# Side-chain changes in a minibinder against Vibrio MioC

A tyrosine on one helix of the target, the Vibrio flavoprotein MioC, stood out at the binding site, with a lysine and an arginine on neighboring turns. The site also included a β-strand and a stretch of leucine-rich helical surface. The 64-residue starting binder laid its first strand alongside the target strand and its first helix against the leucines.

Target sequence: MIHIITGSTLGGAEYVGDHLSDLLVEQGLETTIHNQPDLADIPAQGTWLVITSTHGAGEYPDNIQPFIAALQSTPPRMSEVKFAVVGIGDSSYDTFCAAGKHAYHYLRILVAHH

Starting binder: NNDDKEWKRLIIRLLRKHLKKAIEEAKAAGKPLKIRLEVRFFSVKLGEEEQVYRFEPDGEEEVQ

Computed backbone of the complex, before any changes:
Amino acid sequence: MIHIITGSTLGGAEYVGDHLSDLLVEQGLETTIHNQPDLADIPAQGTWLVITSTHGAGEYPDNIQPFIAALQSTPPRMSEVKFAVVGIGDSSYDTFCAAGKHAYHYLRILVAHH
Amino acid sequence: NNDDKEWKRLIIRLLRKHLKKAIEEAKAAGKPLKIRLEVRFFSVKLGEEEQVYRFEPDGEEEVQ
Repeated sequence: MIHIITGSTLGGAEYVGDHLSDLLVEQGLETTIHNQPDLADIPAQGTWLVITSTHGAGEYPDNIQPFIAALQSTPPRMSEVKFAVVGIGDSSYDTFCAAGKHAYHYLRILVAHH
Repeated sequence: NNDDKEWKRLIIRLLRKHLKKAIEEAKAAGKPLKIRLEVRFFSVKLGEEEQVYRFEPDGEEEVQ
């Protein structure tokens, strides 16, 4: 099972997530899309594909912020999770993909500490 | 770890296919696509910073 977890202000990550889900299904894989992700609803197993843009001065978009906050305050056991992070942005901004970079770094720590 | 490499290659291939389609759709609508993607994978075997793939509207990619 691949959990597609998105965060964006203008729907960009949702568009990427929807299209990538279609392509993954064509490859014979099962997917679930979480466009308003709630950590309590996402099993800490299988594959997490996090797709997020960056809001403001390097912050998470509002729709993924509660998911990130829950990970930071009540981290689940992540030893069985494989993950990838897709950052979306324009490289001309100083905060390009800052949210994606932070998410990757934190998830890596959680997987390593299981 | 062959399973991790195959999974990473699959995701990169599918993201490239997505970007190609998005670029074609933006051109058809008369609007340039300005979105760039960075993909990071965790690599336990290397114990290093992630492999970073950057995708731009003209199909350029880069590994760090």

All structures and binding effects were computed, and none was tested by experiment. Each mutant was made from, and compared with, the best design so far, called the parent. Changes always refer to the binder, and residues of MioC are marked as the target's.

## F42I and E49Q

F42, on the binder's first strand, packed against target F83, Y104, R108 and V111, while loop residue E49 formed a salt bridge with target R108. Following F42I and E49Q, the complex showed impaired predicted binding, and the parent was kept. The mutant could not be placed reliably, so its contacts were unknown. Removing the charge opposite the arginine may have contributed, as may the branched side chain at position 42.

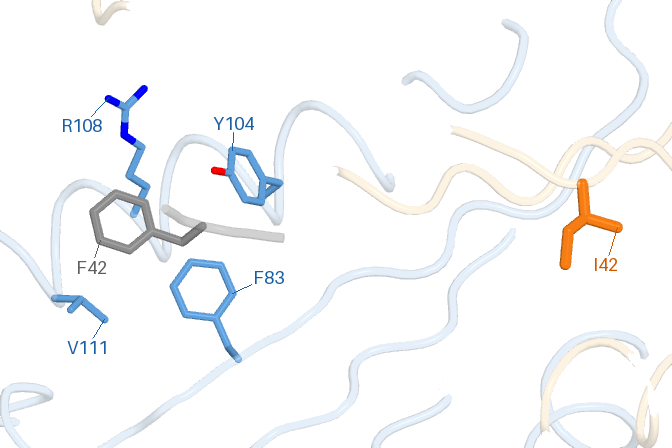
F42I overlaid on the parent's pose near target F83, Y104, R108 and V111, with the old side chain gray, the new one orange and target residues blue. Throughout, dashed lines are the polar contacts of just the one model drawn; the text follows the consensus of the predictions, so the two can differ.

## E38I and F42G

E38, on the same strand, made a backbone hydrogen bond to target G87 and lay against target F96 and C97. F42 still held its four contacts. Following E38I and F42G, the complex was predicted to be more stable, and this mutant became the parent. I38 kept the glutamate's contacts, with a nonpolar side chain that plausibly suited them better. G42 gave up the ring's packing but formed a backbone hydrogen bond with target F83, extending the strand pairing. Either change could have supplied the gain.

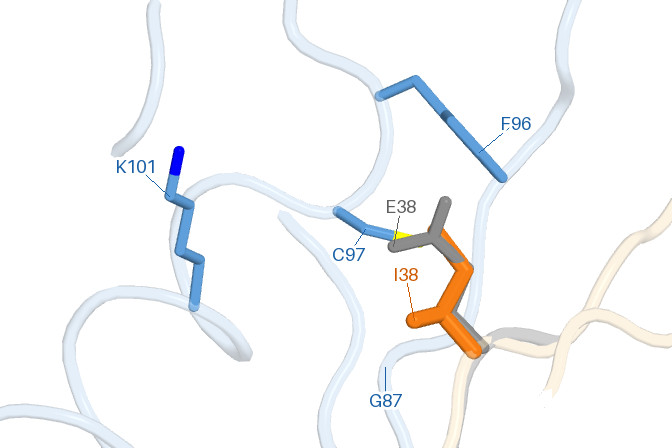
E38I beside target G87, F96, C97 and K101.

## E50W

Binder loop residue E50 rested against target Y104. Next to the parent, the E50W mutant was predicted to bind worse, and it was discarded. No dependable pose emerged. Tryptophan might have stacked on the tyrosine, but it also added bulk and removed a negative charge near target R108, either of which could explain the loss.

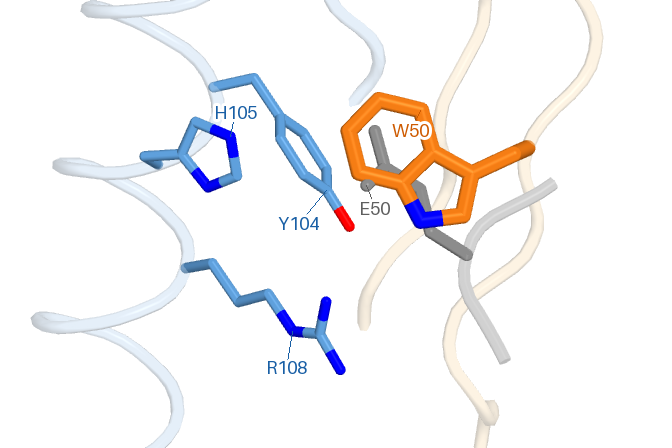
E50W overlaid on the parent's pose near target Y104, H105 and R108.

## R40Q and V44A

Strand residue R40 paired its backbone with target V85 and packed on target K101 and Y104, whereas loop residue V44 had no steady contact. With R40Q and V44A applied, predicted binding was roughly maintained, and the parent stayed. Q40 kept the backbone bond and the tyrosine contact but left the lysine. A44 reached target S79 and V111, and binder L10 and S43 also gained contacts, while binder K21, E25 and E48 lost theirs. These gains and losses may have canceled.

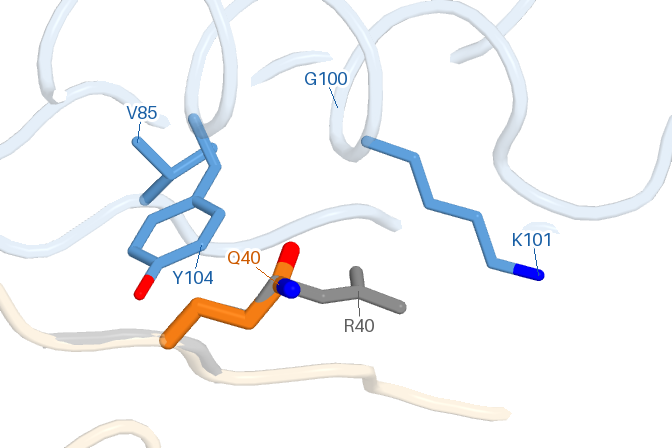
R40Q beside target V85, K101 and Y104.

## R36I

R36, near the start of the binder strand, made a backbone hydrogen bond to target G89 and packed on target S91 and F96. The R36I mutant was expected to bind more strongly than the parent, and replaced it. I36 kept the backbone bond and packed on target G89, D90, S91 and T95, while binder K34 gained a hydrogen bond to target S91. Isoleucine is β-branched and favors an extended backbone, so it probably steadied this end of the pairing.

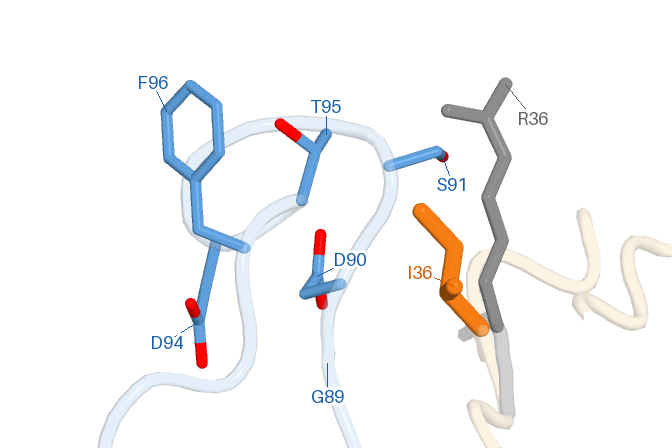
R36I among target G89, D90, S91, T95 and F96.

## N2L and I11M

N2, near the binder's amino terminus, had no steady contact, and helix residue I11 only grazed target L24. For N2L with I11M, the predicted effect on complex formation was a gain, and both were carried forward. M11 packed on target L49, and the L2 backbone hydrogen-bonded to target K82. Binder W7, S43 and V44 gained contacts with target A84, K82 and S79, respectively. The longer, flexible methionine may have reached nonpolar surface that isoleucine could not, although its effect was not isolated.

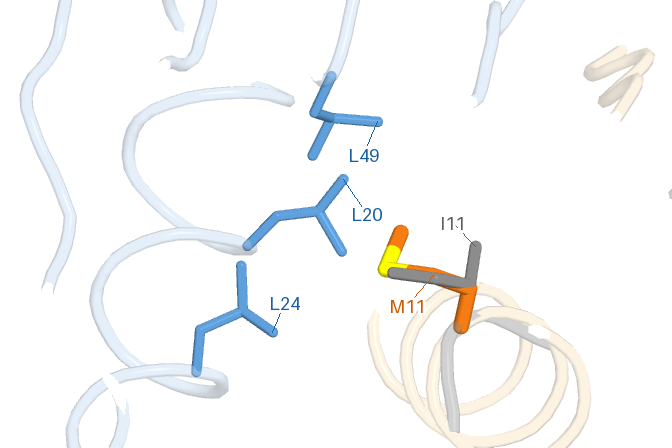
I11M near target L20, L24 and L49.

## W7Y and E25N

On the binder helix, W7 packed against target I2, T47, K82 and A84, and E25 hydrogen-bonded to target Y15. Following W7Y and E25N, the complex showed severely impaired predicted binding, and neither change was kept. The mutant's placement was too uncertain to assign contacts. Tyrosine may have covered less of the patch than tryptophan, and the shorter asparagine may have fallen short of target Y15.

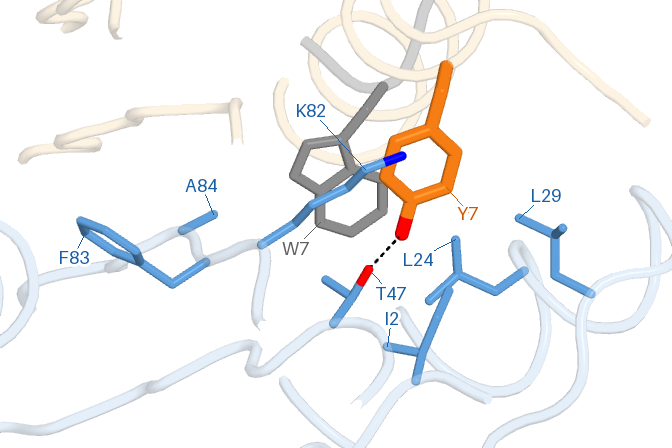
W7Y near target I2, T47, K82 and A84.

## L14F and L37M

Helix residue L14 lay against target L23 and L24, and strand residue L37 against target V86 and I88. Following L14F and L37M, the complex was predicted to be much less stable, so the parent was retained. Modeling did not settle on a trustworthy pose. Both replacements were hydrophobic, which suggested that shape mattered at one or both positions, beyond nonpolar character alone.

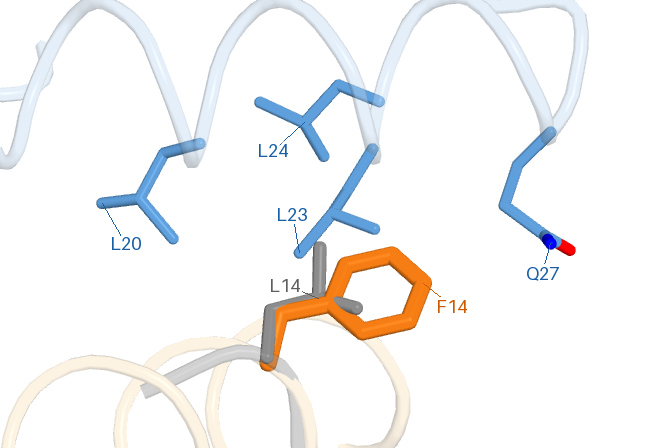
L14F beside target L20, L23, L24 and Q27.

## W7F and E50I

W7 spanned target I2, T47, K82 and A84, while E50 lay on target Y104. Next to the parent, the W7F and E50I mutant was predicted to bind far worse, and it was dropped. F7 touched only target T47, and I50 had no steady partner. A salt bridge appeared between binder D4 and target K82 but evidently did not compensate. The smaller ring seemed unable to span the patch, though the loss of E50 may also have counted.

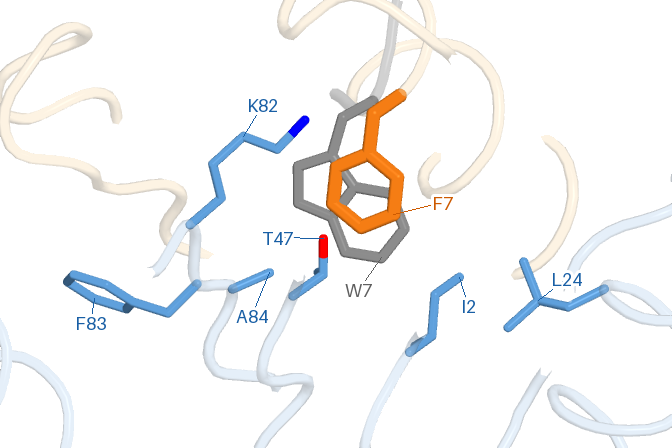
W7F near target I2, T47, K82 and A84.

## L15Y and I35L

Helix residue L15 packed on target L20 and V86, and strand residue I35 on target I88. With L15Y and I35L applied, predicted binding was sharply reduced, and the parent stood. Both new residues kept the same partners, and only the contact of binder W7 with target K82 disappeared, so the contacts did not explain a loss this large. A hydroxyl among nonpolar groups, or leucine's weaker preference for strands, remained a possible cause.

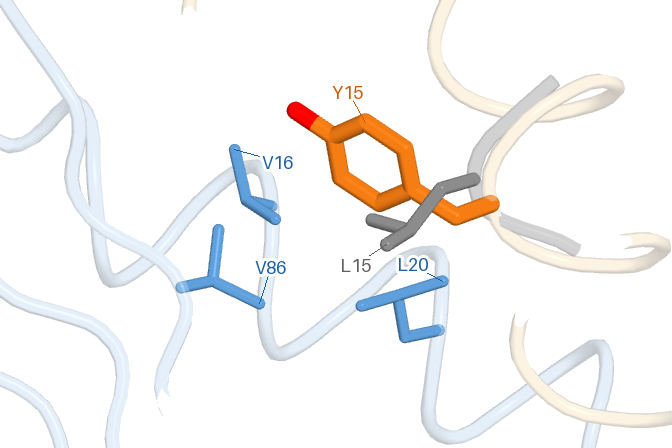
L15Y beside target V16, L20 and V86.

## E50G

The side chain of binder E50 packed on target Y104. The E50G mutant was expected to bind more weakly than the parent and was not adopted. G50 only brushed target Y104 and R108, although binder D4 gained a salt bridge with target K82. Since glycine and tryptophan each lowered predicted binding on their own, excess bulk could not be the whole explanation. Glutamate probably offered both a suitable length for the tyrosine and a suitable charge for the nearby arginine.

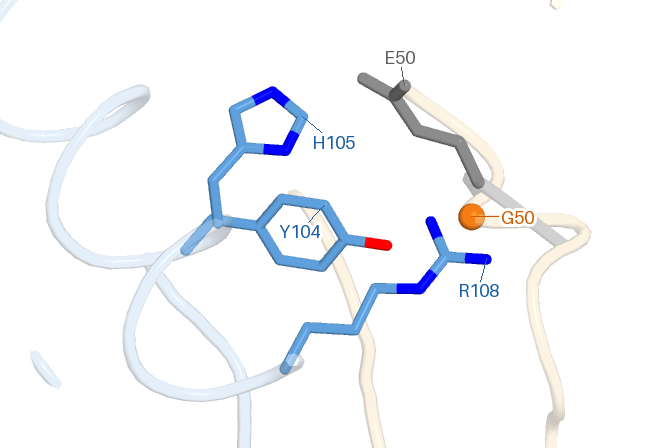
E50G near target Y104, H105 and R108.

## G42F and G47W

Two binder glycines made backbone hydrogen bonds, G42 at the end of the strand to target F83, and G47 in the following loop to target R108. For G42F with G47W, the predicted effect on complex formation was a large loss, and both glycines were retained. No credible pose was found. Large rings may have crowded the interface or restricted the backbone shapes that glycine allowed. The result agreed with the earlier gain involving F42G, but neither mutant isolated position 42.

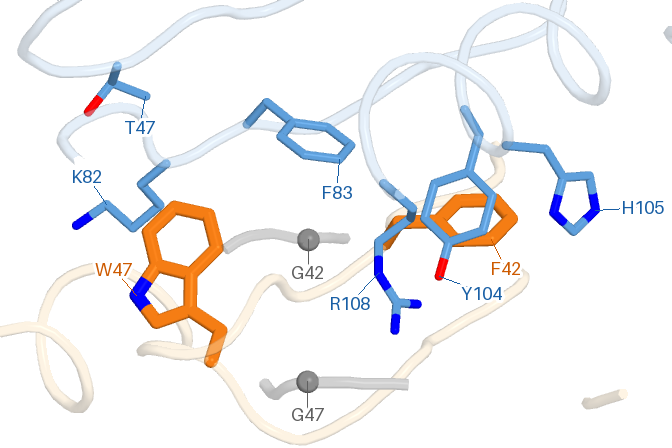
G42F and G47W overlaid on the parent's pose near target K82, F83, Y104 and R108.

## N1Q and V44K

The terminal binder residue N1 had no steady contact, and loop residue V44 now packed on target S79 and V111. Following N1Q and V44K, the complex showed improved predicted binding, and this mutant became the parent. Q1 also lacked a partner, and K44 only skimmed target S79, V111 and A112. The contacts did not account for the gain, though lysine may have suited a partly exposed position better than valine.

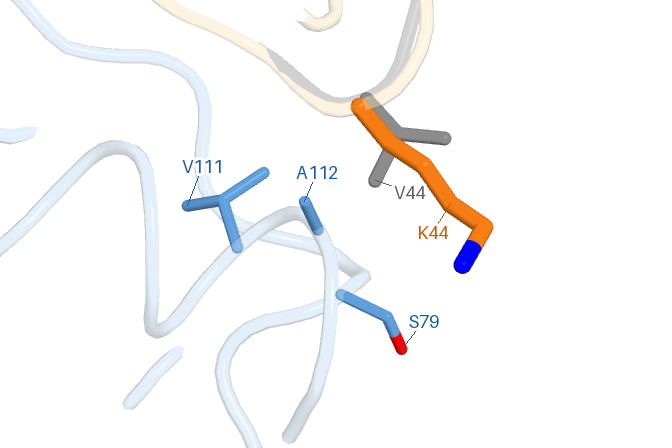
V44K near target S79, V111 and A112.

## K34L and R54D

K34, just before the binder's first strand, hydrogen-bonded through the backbone with target S91. R54, on the second strand, hydrogen-bonded to the backbone of target T95. Following K34L and R54D, the complex was predicted to be far less stable, and the mutant was rejected. L34 barely reached target G89 and D90, and D54 had no steady contact. Binder I36 and I38 gained packing on target F96, but binder L10, I35 and I36 lost other contacts. Aspartate cannot replace arginine as a hydrogen-bond donor, and losing both anchors probably loosened this end of the interface.

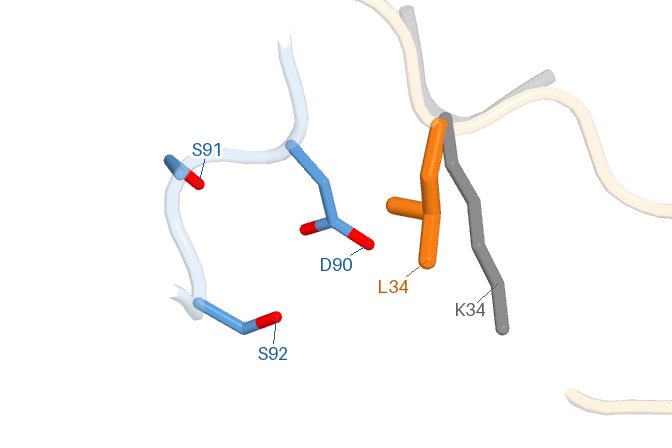
K34L beside target D90, S91 and S92.

## E25Y and F41L

Helix residue E25 hydrogen-bonded to target Y15, and strand residue F41 packed on target A84. Next to the parent, the E25Y and F41L mutant was predicted to bind much worse, and it was set aside. Y25 packed on target H19 instead, L41 stayed on target A84, and the binder shifted. Binder W7 left target I2 and A84 for a contact with target F83 and a hydrogen bond to target T47. The missing glutamate bond or the smaller residue at position 41 may have let the helix slip.

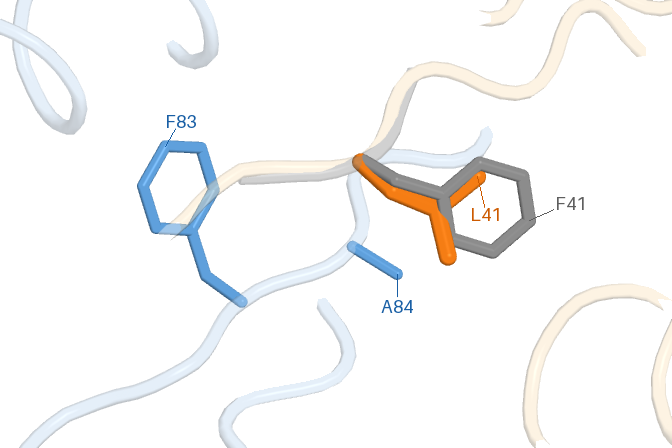
F41L beside target F83 and A84.

## L19Q and E48N

Binder helix residue L19 had no steady target contact, and the backbone of loop residue E48 hydrogen-bonded to target R108. With L19Q and E48N applied, predicted binding was enhanced, and both changes were kept. Q19 remained out of contact and N48 preserved the backbone bond, so the contacts offered no explanation. An effect on the binder's own helix or loop was possible.

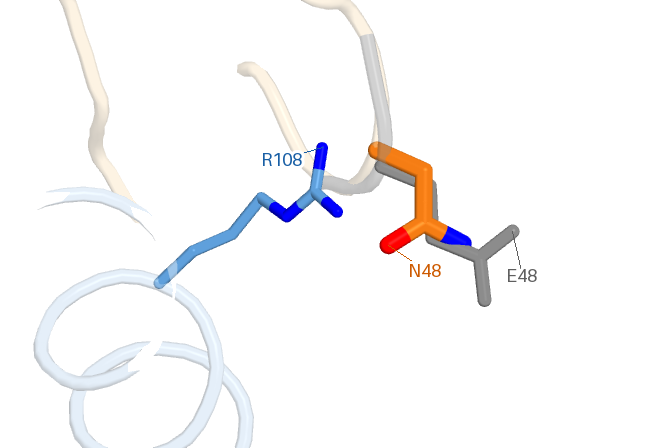
E48N beside target R108.

## W7S and R54E

W7 covered target I2, T47, K82 and A84, and R54 hydrogen-bonded to the target T95 backbone. The W7S and R54E mutant was expected to bind far more weakly than the parent, which was retained. S7 only grazed target K82, and E54 had no steady partner. Binder M11 gained target L24, but binder R13 lost its bond to target Q27 and I36 lost target T95. Serine probably left the tryptophan's patch uncovered, while glutamate, like aspartate, could not donate the arginine's hydrogen bond.

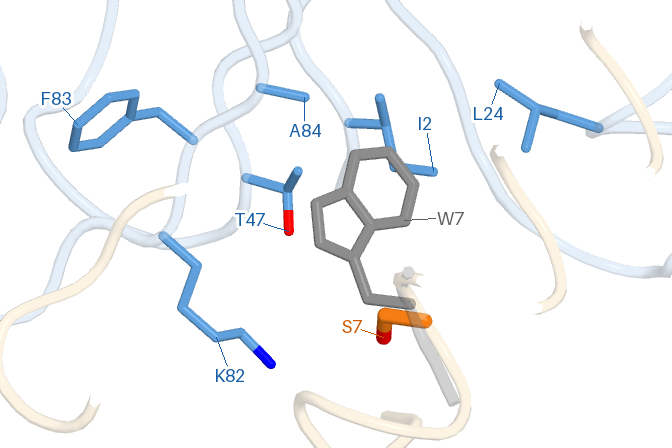
W7S near target I2, T47, K82 and A84.

## R13F and P57L

Helix residue R13 hydrogen-bonded to target Q27, and loop residue P57 lightly touched target S91. For R13F with P57L, the predicted effect on complex formation was a large loss, and neither was carried forward. Neither new residue made a steady contact, and a salt bridge that the parent formed between binder E50 and target R108 disappeared. Phenylalanine could not supply the hydrogen bond, and removing proline may have loosened the binder's loop.

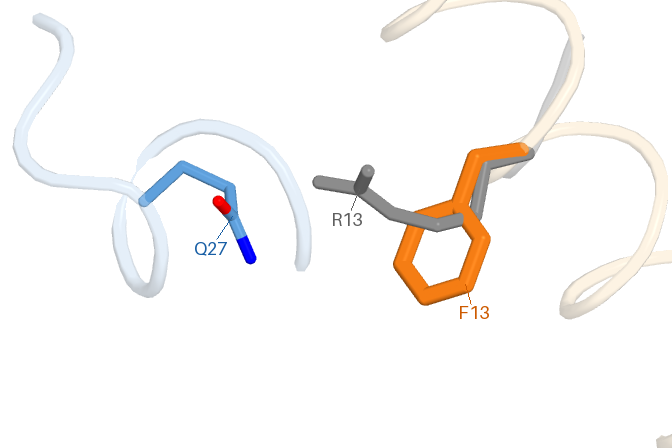
R13F near target Q27.

## The resulting design

The best design was the one produced by L19Q and E48N, which also carried N1Q, N2L, I11M, R36I, E38I, F42G and V44K. Its interface was modeled with confidence, and its predicted binding was far better than that of the starting binder.

Final binder: QLDDKEWKRLMIRLLRKHQKKAIEEAKAAGKPLKIILIVRFGSKKLGNEEQVYRFEPDGEEEVQ

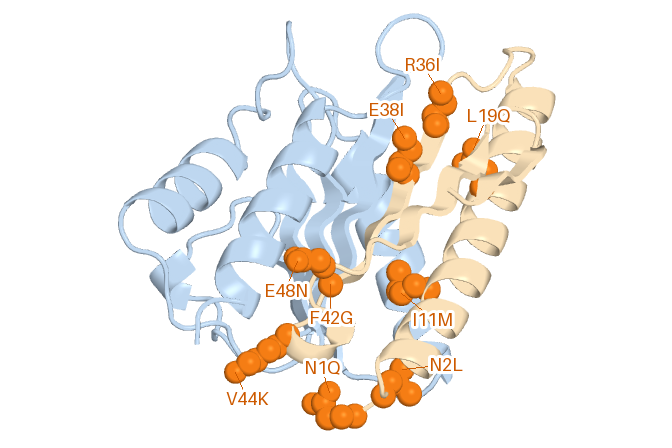
The whole final complex, with the target pale blue, the binder pale orange and side chains that differ from the start as orange spheres.

## What the predictions favored against MioC

The predictions favored a binder strand paired with the target backbone, through binder positions 34, 36, 38, 40 and 42 opposite target S91, G89, G87, V85 and F83. The preferred residues were isoleucine at 36 and 38 and glycine at 42, although only the gain at 36 was isolated. Binder I35, L37, V39 and F41 supplied nonpolar packing along the strand.

On the binder helix, they favored the broad ring of W7 over target I2, T47, K82 and A84, methionine at 11 reaching target L49, and leucines at 14 and 15 against the target's leucines. Around this core they favored polar anchors: binder R13 to target Q27, E25 to target Y15, R54 to the target T95 backbone, and E50 against target Y104 and R108. Binder H18 also hydrogen-bonded to target H19 but was never varied.

Replacing E50 was the clearest change to avoid, since it lowered predicted binding even alone. Smaller residues at 7, aromatic residues at 13, 14 or 15, acids at 54 and large rings in place of G42 and G47 all accompanied large predicted losses, though always alongside a second change.